# Side-chain requirements of a minibinder against a Mesorhizobium HEPN domain protein

The binding site on this HEPN domain-containing protein from Mesorhizobium poses a problem of mixed chemistry. Its largely helical surface sets leucine, valine, isoleucine and tyrosine among a histidine, glutamines and charged residues. A binder must cover the nonpolar groups while leaving their polar neighbors either solvated or paired with a suitable partner.

Target sequence: MKSEPPSLSEYDGMLGGARKNLTDAQKGLDPDSQFTLLYGAAHRLALAALRREGYRSDNRTSVFQALVHTVGTDKADIQIFLKAHNERNLSEYEGHTDIDAKLLANLIECTTRLEVSVGKLEPPEDDE

Starting minibinder, 73 residues: SRSPEEKRIFELFLKVIDEDMDDRERERAREEIKRLAREGKNPILKRIAREFISALVDDDPFYRELDRILKSQ

Here is the predicted structure of the unmutated complex.
Amino acid sequence: MKSEPPSLSEYDGMLGGARKNLTDAQKGLDPDSQFTLLYGAAHRLALAALRREGYRSDNRTSVFQALVHTVGTDKADIQIFLKAHNERNLSEYEGHTDIDAKLLANLIECTTRLEVSVGKLEPPEDDE
Amino acid sequence: SRSPEEKRIFELFLKVIDEDMDDRERERAREEIKRLAREGKNPILKRIAREFISALVDDDPFYRELDRILKSQ
């Protein structure tokens, strides 16, 4: 975990990219493509909230856990994000394409809630 | 807009959860949190600690000890 001043343009870009992923995930994609877009949106939203606080991390587990403070995300949702992260790591082995349907459904709901919650945060000031 | 004290306390918890943190640095962060808790009457520490305690699924000895210290006040 590293200190780094926030950037409004970075923050807006992260939210925009996450929202695009969330919209695209609802276009009748196969489950693996949906999962990839939703996980990417969730991670980008969580990282945006951490960056808004002035911190950076390459560790995605830590980024999702920090949601307890950066957003106030409840335990159940954080656990879904962590399960999705573990599934993404396991899918890096070729042939692992069977995304659990319940996990995918939960991820859709949790990522949608996260987007709403992050959208309510005061954006960071421009630090040019 | 978070106060400098809130940012400092949040940073300590970030070190505790960071899987890539040096083990000695992580332990120093745990000990500093407990030291602040034992000094007593710190509502910012109580609030942030409760956020992290409530979000954990694992039975973590550090968070159990922290909860005990805070409840003794």

All structures here are modeled, and the effects on binding are estimates drawn from them that no experiment has tested.

The starting design meets the target mainly through helices 1 and 3. On helix 1, binder F10 and L14 lie against target L50 and Y55, and binder I17 rests on target Q65. On helix 3, binder F52 and A55 cover target V68. Target H69 sits between the two helices, surrounded by binder R2, E6, F10, I48, E51 and F52, and binder R2 also forms a salt bridge with target E53.

Each mutant is made from and compared with the baseline, the best design up to that point. Swaps always refer to binder residues.

## Helix 4 and the edges of the interface

Y63F is predicted to bind much more weakly than the starting design. Binder Y63 lies in helix 4 and has no persistent contact with the target, yet without its hydroxyl the binder cannot be placed with confidence. The contacts do not explain this result.

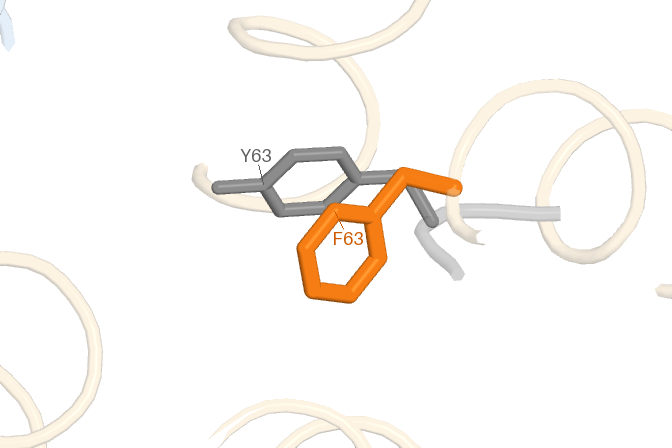
Y63F, with no target residue near enough to be drawn; in all close-ups the old side chain is gray, the new one orange and any target residues blue. The close-ups each come from a single predicted structure, whose polar contacts are dashed; the discussion ignores those that don't recur across predictions.

With I17R, predicted affinity decreases. The isoleucine at the end of helix 1 packs against target Q65, whereas the arginine hydrogen-bonds to Q65 and, through its backbone, to target S62. Some packing is gained elsewhere, but binder E19 loses its contacts with target N59 and T61. The new hydrogen bonds may not repay the cost of confining a long, charged side chain.

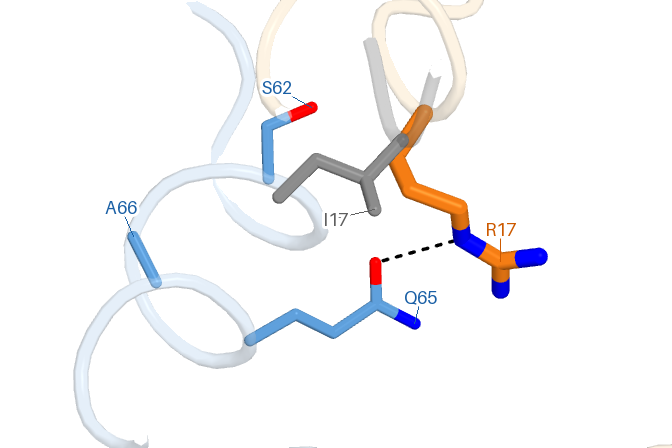
I17R beside target S62, Q65 and A66.

V57D is computed to be strongly unfavorable. Binder V57, in the loop after helix 3, makes no lasting target contact, and the mutant has no reliable bound arrangement. One possibility is that the valine supports the binder's own fold in a way that a carboxylate cannot.

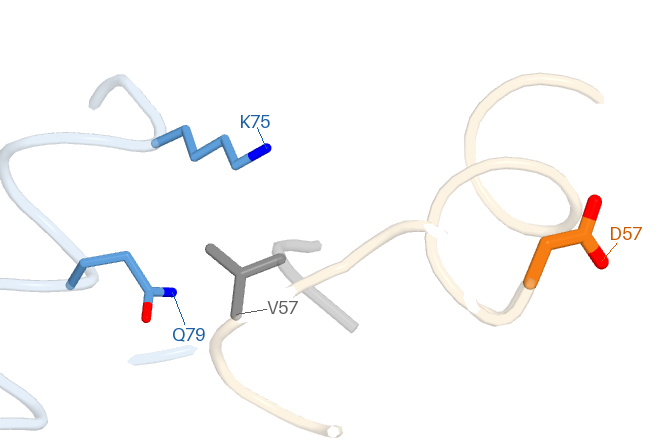
V57D laid onto the baseline pose, with target K75 and Q79.

The double mutant A55V/Y63F is predicted to bind more weakly. On helix 3, valine keeps the alanine's contact with target V68 and adds Q65, while position 63 stays away from the target. Binder F10 and F13 gain packing against target A66, but binder E6 leaves target H69 and binder E19 leaves target T61. These mixed changes give no clear cause for the decline.

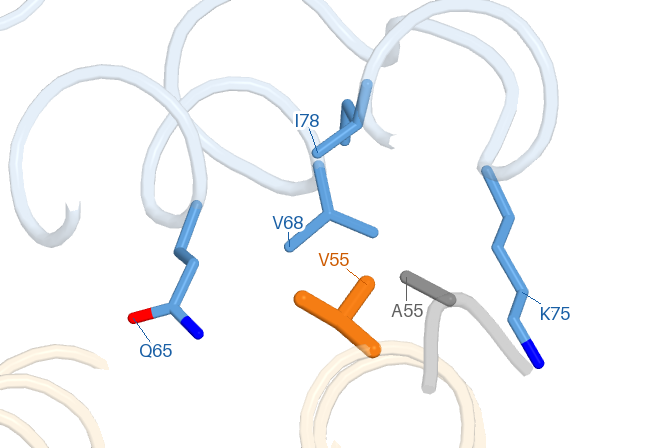
The A55V swap of A55V/Y63F, with target Q65, V68, K75 and I78.

Predicted affinity decreases sharply with V57T. As with aspartate, a swap at a residue that has no steady target contact leaves the binder's placement uncertain. Threonine nearly matches valine in shape, so the two results together suggest that this position needs nonpolar character. The starting design remains the baseline.

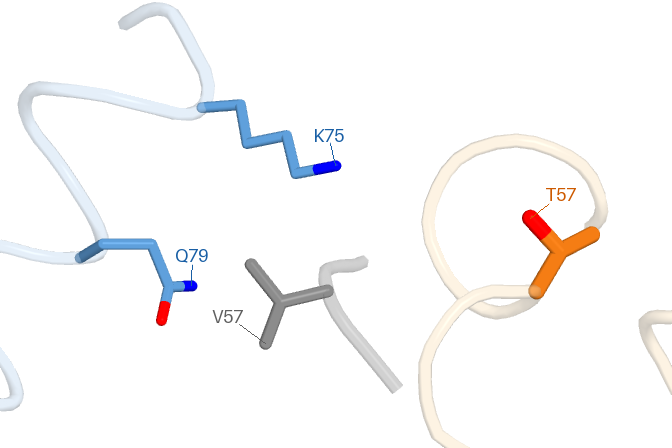
V57T laid onto the baseline pose, near target K75 and Q79.

K34L/A55V is predicted to bind more tightly and becomes the baseline. Binder V55 now reaches beyond target V68 to K75 and I78, and its backbone hydrogen-bonds to target Q79. Binder I17 also gains contacts with target S62, although binder F10 loses target L50. Position 34, in helix 2, has no steady target contact as either lysine or leucine.

The valine plausibly covers more nonpolar surface than alanine, and the leucine may help the binder's fold. Neither swap is tested alone, however, and A55V also occurs in the unfavorable pair with Y63F, so the gain belongs to the combination.

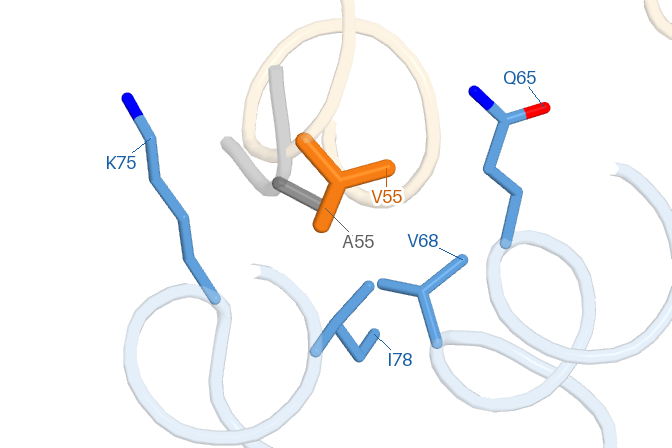
The A55V swap of K34L/A55V, with target Q65, V68, K75 and I78.

## The center of the site: target H69, V68 and Y55

E51Q is predicted to be neutral, and the baseline keeps E51. Glutamate and glutamine at this helix 3 position both lie against target V68 and H69 and hydrogen-bond to H69. The amide adds a hydrogen bond to the backbone of V68, without evident benefit. The negative charge therefore appears dispensable as long as the side chain still reaches the histidine.

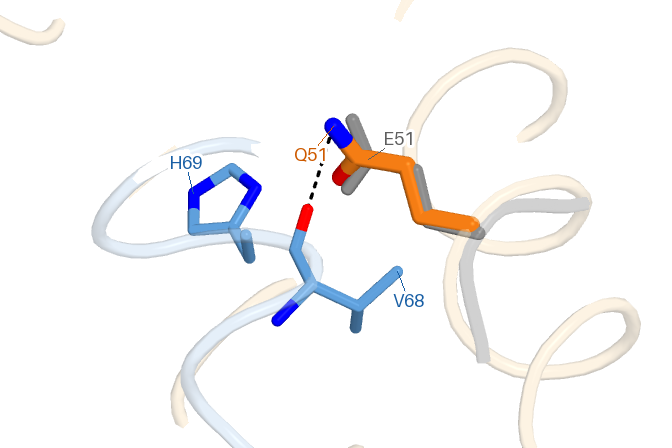
E51Q next to target V68 and H69.

F52D/V55L is predicted to be highly deleterious. Aspartate trades the phenyl ring's packing against target H69 for a hydrogen bond. Leucine keeps only target V68, giving up the valine's contacts with K75, I78 and Q79. The whole binder shifts, and binder R2 loses its packing and hydrogen bonds to target H69. Placing a charge where an aromatic ring covered the center of the site is a likely cost, but the effects of the two swaps cannot be separated.

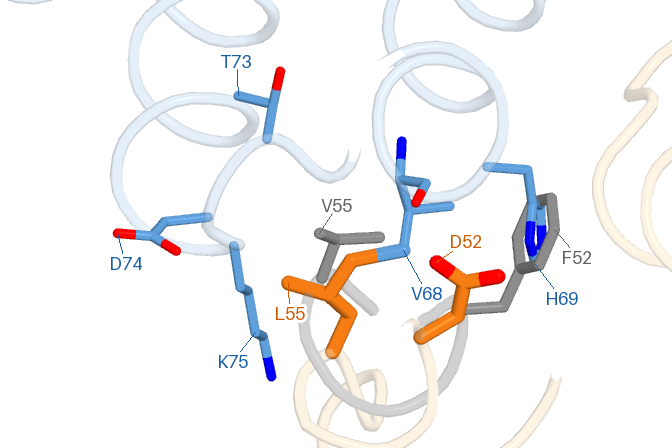
F52D/V55L, with the old binder laid onto the new pose, among target V68, H69, T73, D74 and K75.

L14I causes a large decrease in predicted affinity. The leucine on helix 1 touches target M1, L50 and Y55, and isoleucine retains only M1. Binder F10 regains target L50, while binder E6 loses a hydrogen bond to target H69. Because the two side chains are isomers, shape is the probable cause: branching nearer the backbone seems to withdraw bulk from the L50 and Y55 surface.

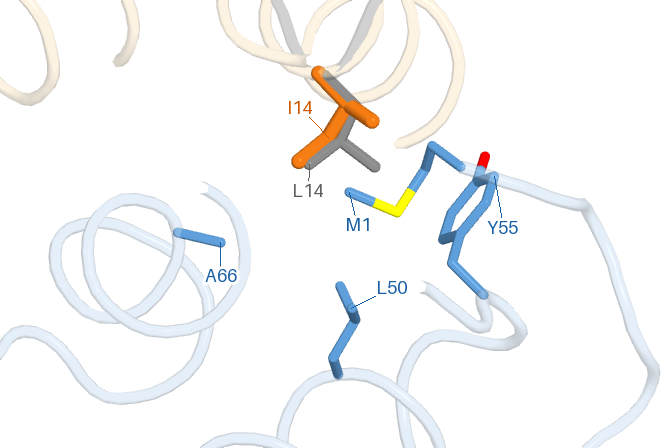
L14I with target M1, L50, Y55 and A66.

The F10W mutant is predicted to bind far more weakly. Tryptophan keeps the phenylalanine's contacts with target E53, Y55, H69 and T70 and adds L50, but binder L14, one helical turn away, loses L50. The larger ring may crowd its neighbor. Both this mutant and L14I hand target L50 from position 14 to position 10, which suggests that contact from position 10 is no substitute for the leucine's.

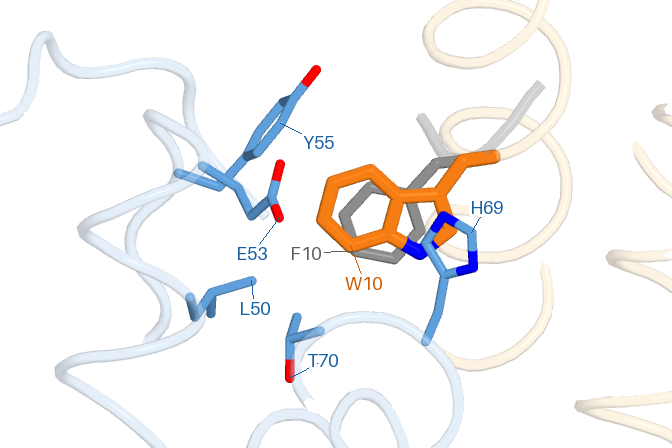
F10W among target L50, E53, Y55, H69 and T70.

E51D is computed to be very unfavorable. Aspartate, one methylene shorter, still touches target V68 but neither packs against nor hydrogen-bonds to target H69. Since glutamine is tolerated here, reach appears to matter much more than charge. The baseline is still K34L/A55V.

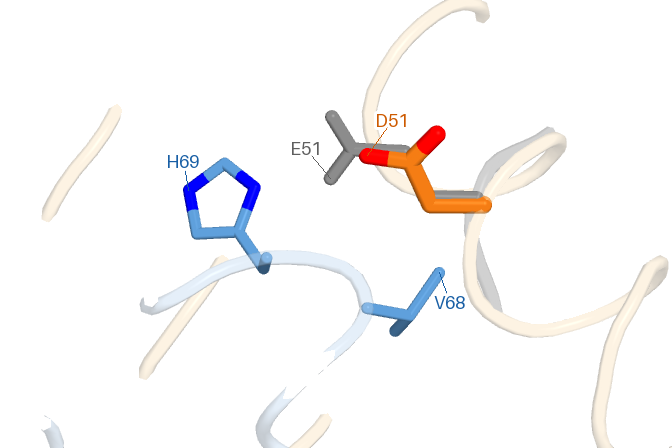
E51D next to target V68 and H69.

## The binder's C-terminal region and the rim of the site

S72A leaves predicted affinity essentially unchanged and is not kept. The position is at the end of helix 4, and neither serine nor alanine engages the target, consistent with a hydroxyl that has no role at the interface.

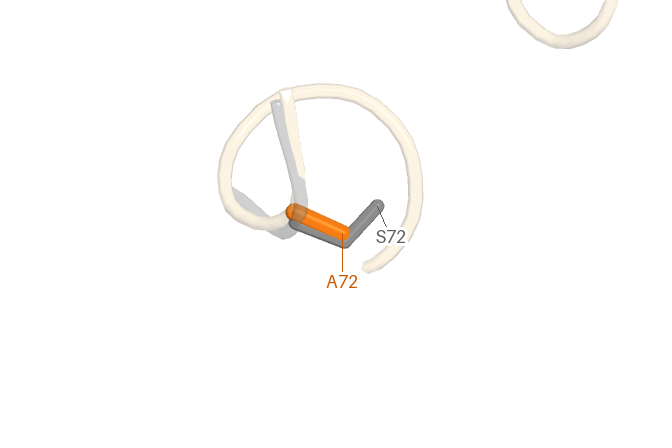
S72A, with no target residue close enough to be drawn.

Predicted affinity increases with D59E, which joins the baseline. Neither residue at this loop position contacts the target steadily. In the mutant, however, neighboring binder D58 forms a salt bridge with target K75 and binder F10 regains target L50, while the backbone hydrogen bond from binder V55 to target Q79 is lost. The effect seems indirect, with the longer side chain perhaps letting the loop present D58 to the lysine.

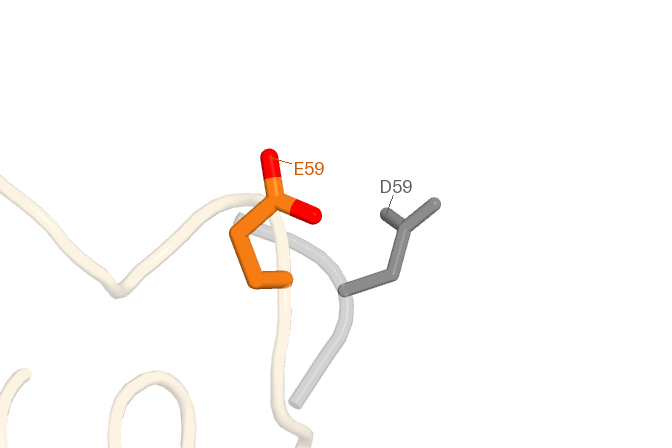
D59E, with the old binder laid onto the new pose and no target residue within drawing distance.

I17F is predicted to be deleterious. In the baseline, the isoleucine packs against target S62 and makes a backbone hydrogen bond to it. Phenylalanine spreads over target S62, Q65 and A66 but lacks that bond. The salt bridge from binder D58 to target K75 also disappears, as does the hydrogen bond from binder E6 to target H69. Together with I17R, this suggests that larger side chains here disturb how the binder sits, even when they touch more of the target.

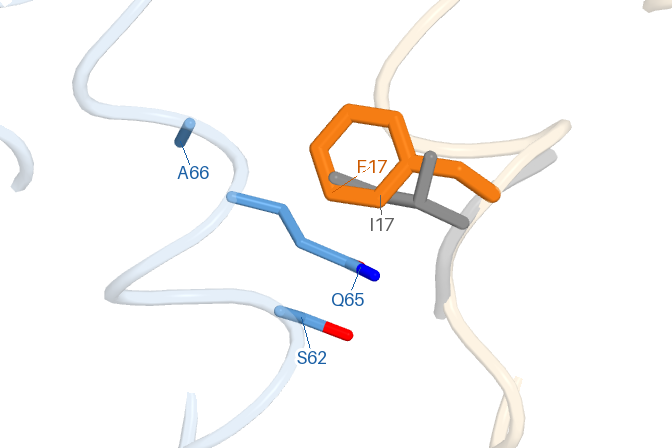
I17F beside target S62, Q65 and A66.

Y63F, now made on the K34L/A55V/D59E baseline, is computed to be favorable and is carried forward. Position 63 still has no steady target contact. Elsewhere, binder K15 and M21 gain packing against target M1, and binder D18 hydrogen-bonds to target S57. In exchange, binder E6 and I17 lose their hydrogen bonds to target H69 and S62, and binder V55 no longer touches target K75.

The same swap is strongly unfavorable in the starting design, so its predicted effect depends on the surrounding sequence. A change in the binder's internal packing is conceivable, but the contacts do not account for the reversal.

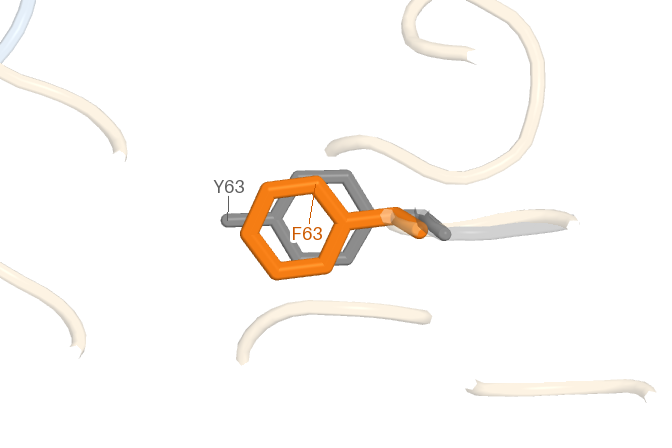
Y63F on the K34L/A55V/D59E baseline, with no target residue near enough to be drawn.

K15Q is predicted to bind about as tightly as the baseline, which retains K15. Lysine and glutamine at this helix 1 position both rest against target M1, and no other contact changes. The contact probably uses the methylene groups that the two share and has little need of the charge.

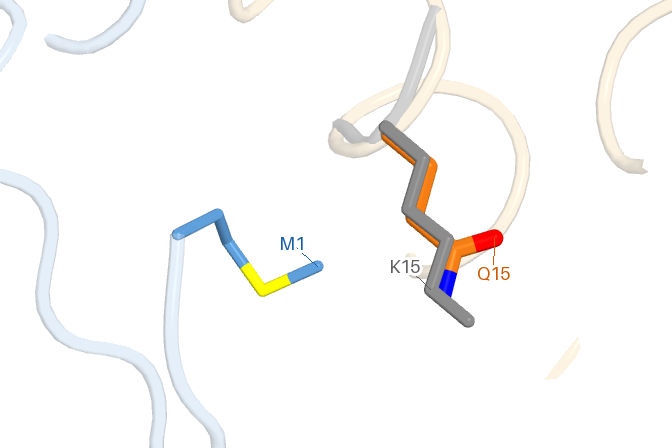
K15Q beside target M1.

E11Y/V55I is computed to be neutral and is not adopted. On helix 1, tyrosine gives up the glutamate's hydrogen bond to target Y55, keeps the packing there and extends to target M1 and S3. On helix 3, isoleucine adds target Q65 and K75 to the valine's V68 and I78. Among the changes elsewhere, binder F10 loses target A66 and binder K15 loses target M1. Wider contact brings no net predicted gain, and the swaps may each be neutral or may offset one another.

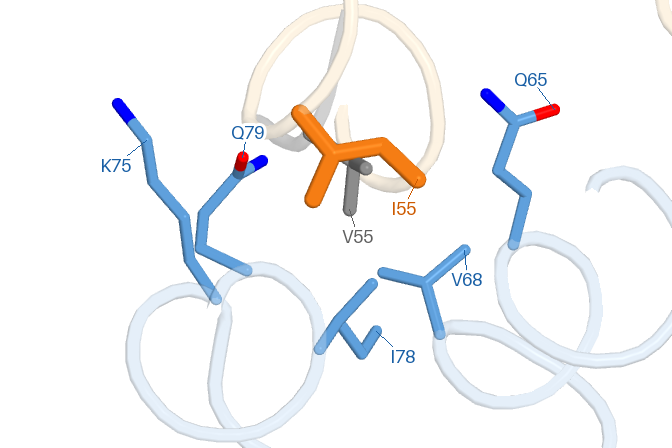
The V55I swap of E11Y/V55I, with target Q65, V68, K75, I78 and Q79.

## The whole interface

The best design of the series is K34L/A55V/D59E/Y63F. It is predicted to bind much more tightly than the starting design, and its interface is modeled with confidence.

Final sequence: SRSPEEKRIFELFLKVIDEDMDDRERERAREEILRLAREGKNPILKRIAREFISVLVDEDPFFRELDRILKSQ

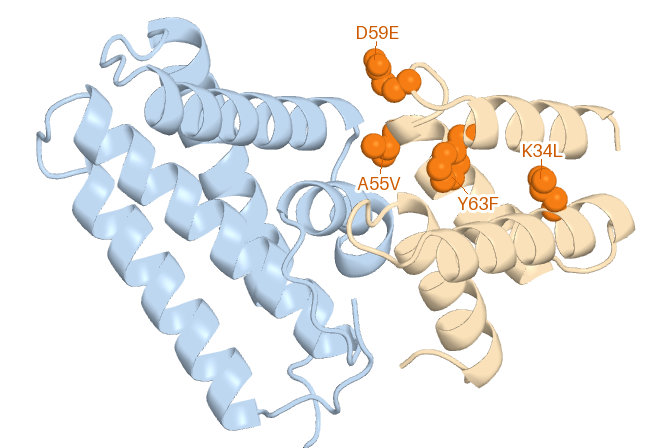
The final complex, with the target pale blue, the binder pale orange and the side chains of K34L, A55V, D59E and Y63F as orange spheres.

The predictions favor a binder that encloses target H69 and covers the nonpolar surfaces on either side with closely fitted side chains. On helix 1, this means phenylalanine at position 10 and leucine at 14, against target L50 and Y55, with isoleucine preferred to arginine or phenylalanine at 17. On helix 3, position 51 needs a polar side chain long enough to hydrogen-bond to target H69, either glutamate or glutamine. Aromatic F52 and a branched nonpolar residue such as valine at 55 cover target V68, although the evidence for both comes from paired swaps. At the edges, binder R2 and D58 supply charges complementary to target E53 and K75.

Away from direct contact, the predictions favor valine at 57, glutamate at 59, leucine at 34 in combination with V55, and phenylalanine at 63 once those are in place. Positions 15 and 72 tolerate the swaps tried. The models disfavor polar residues at 57, the F52D/V55L pair, and even conservative changes of shape at the center: a larger ring at 10, a shifted branch at 14 or a shorter acid at 51.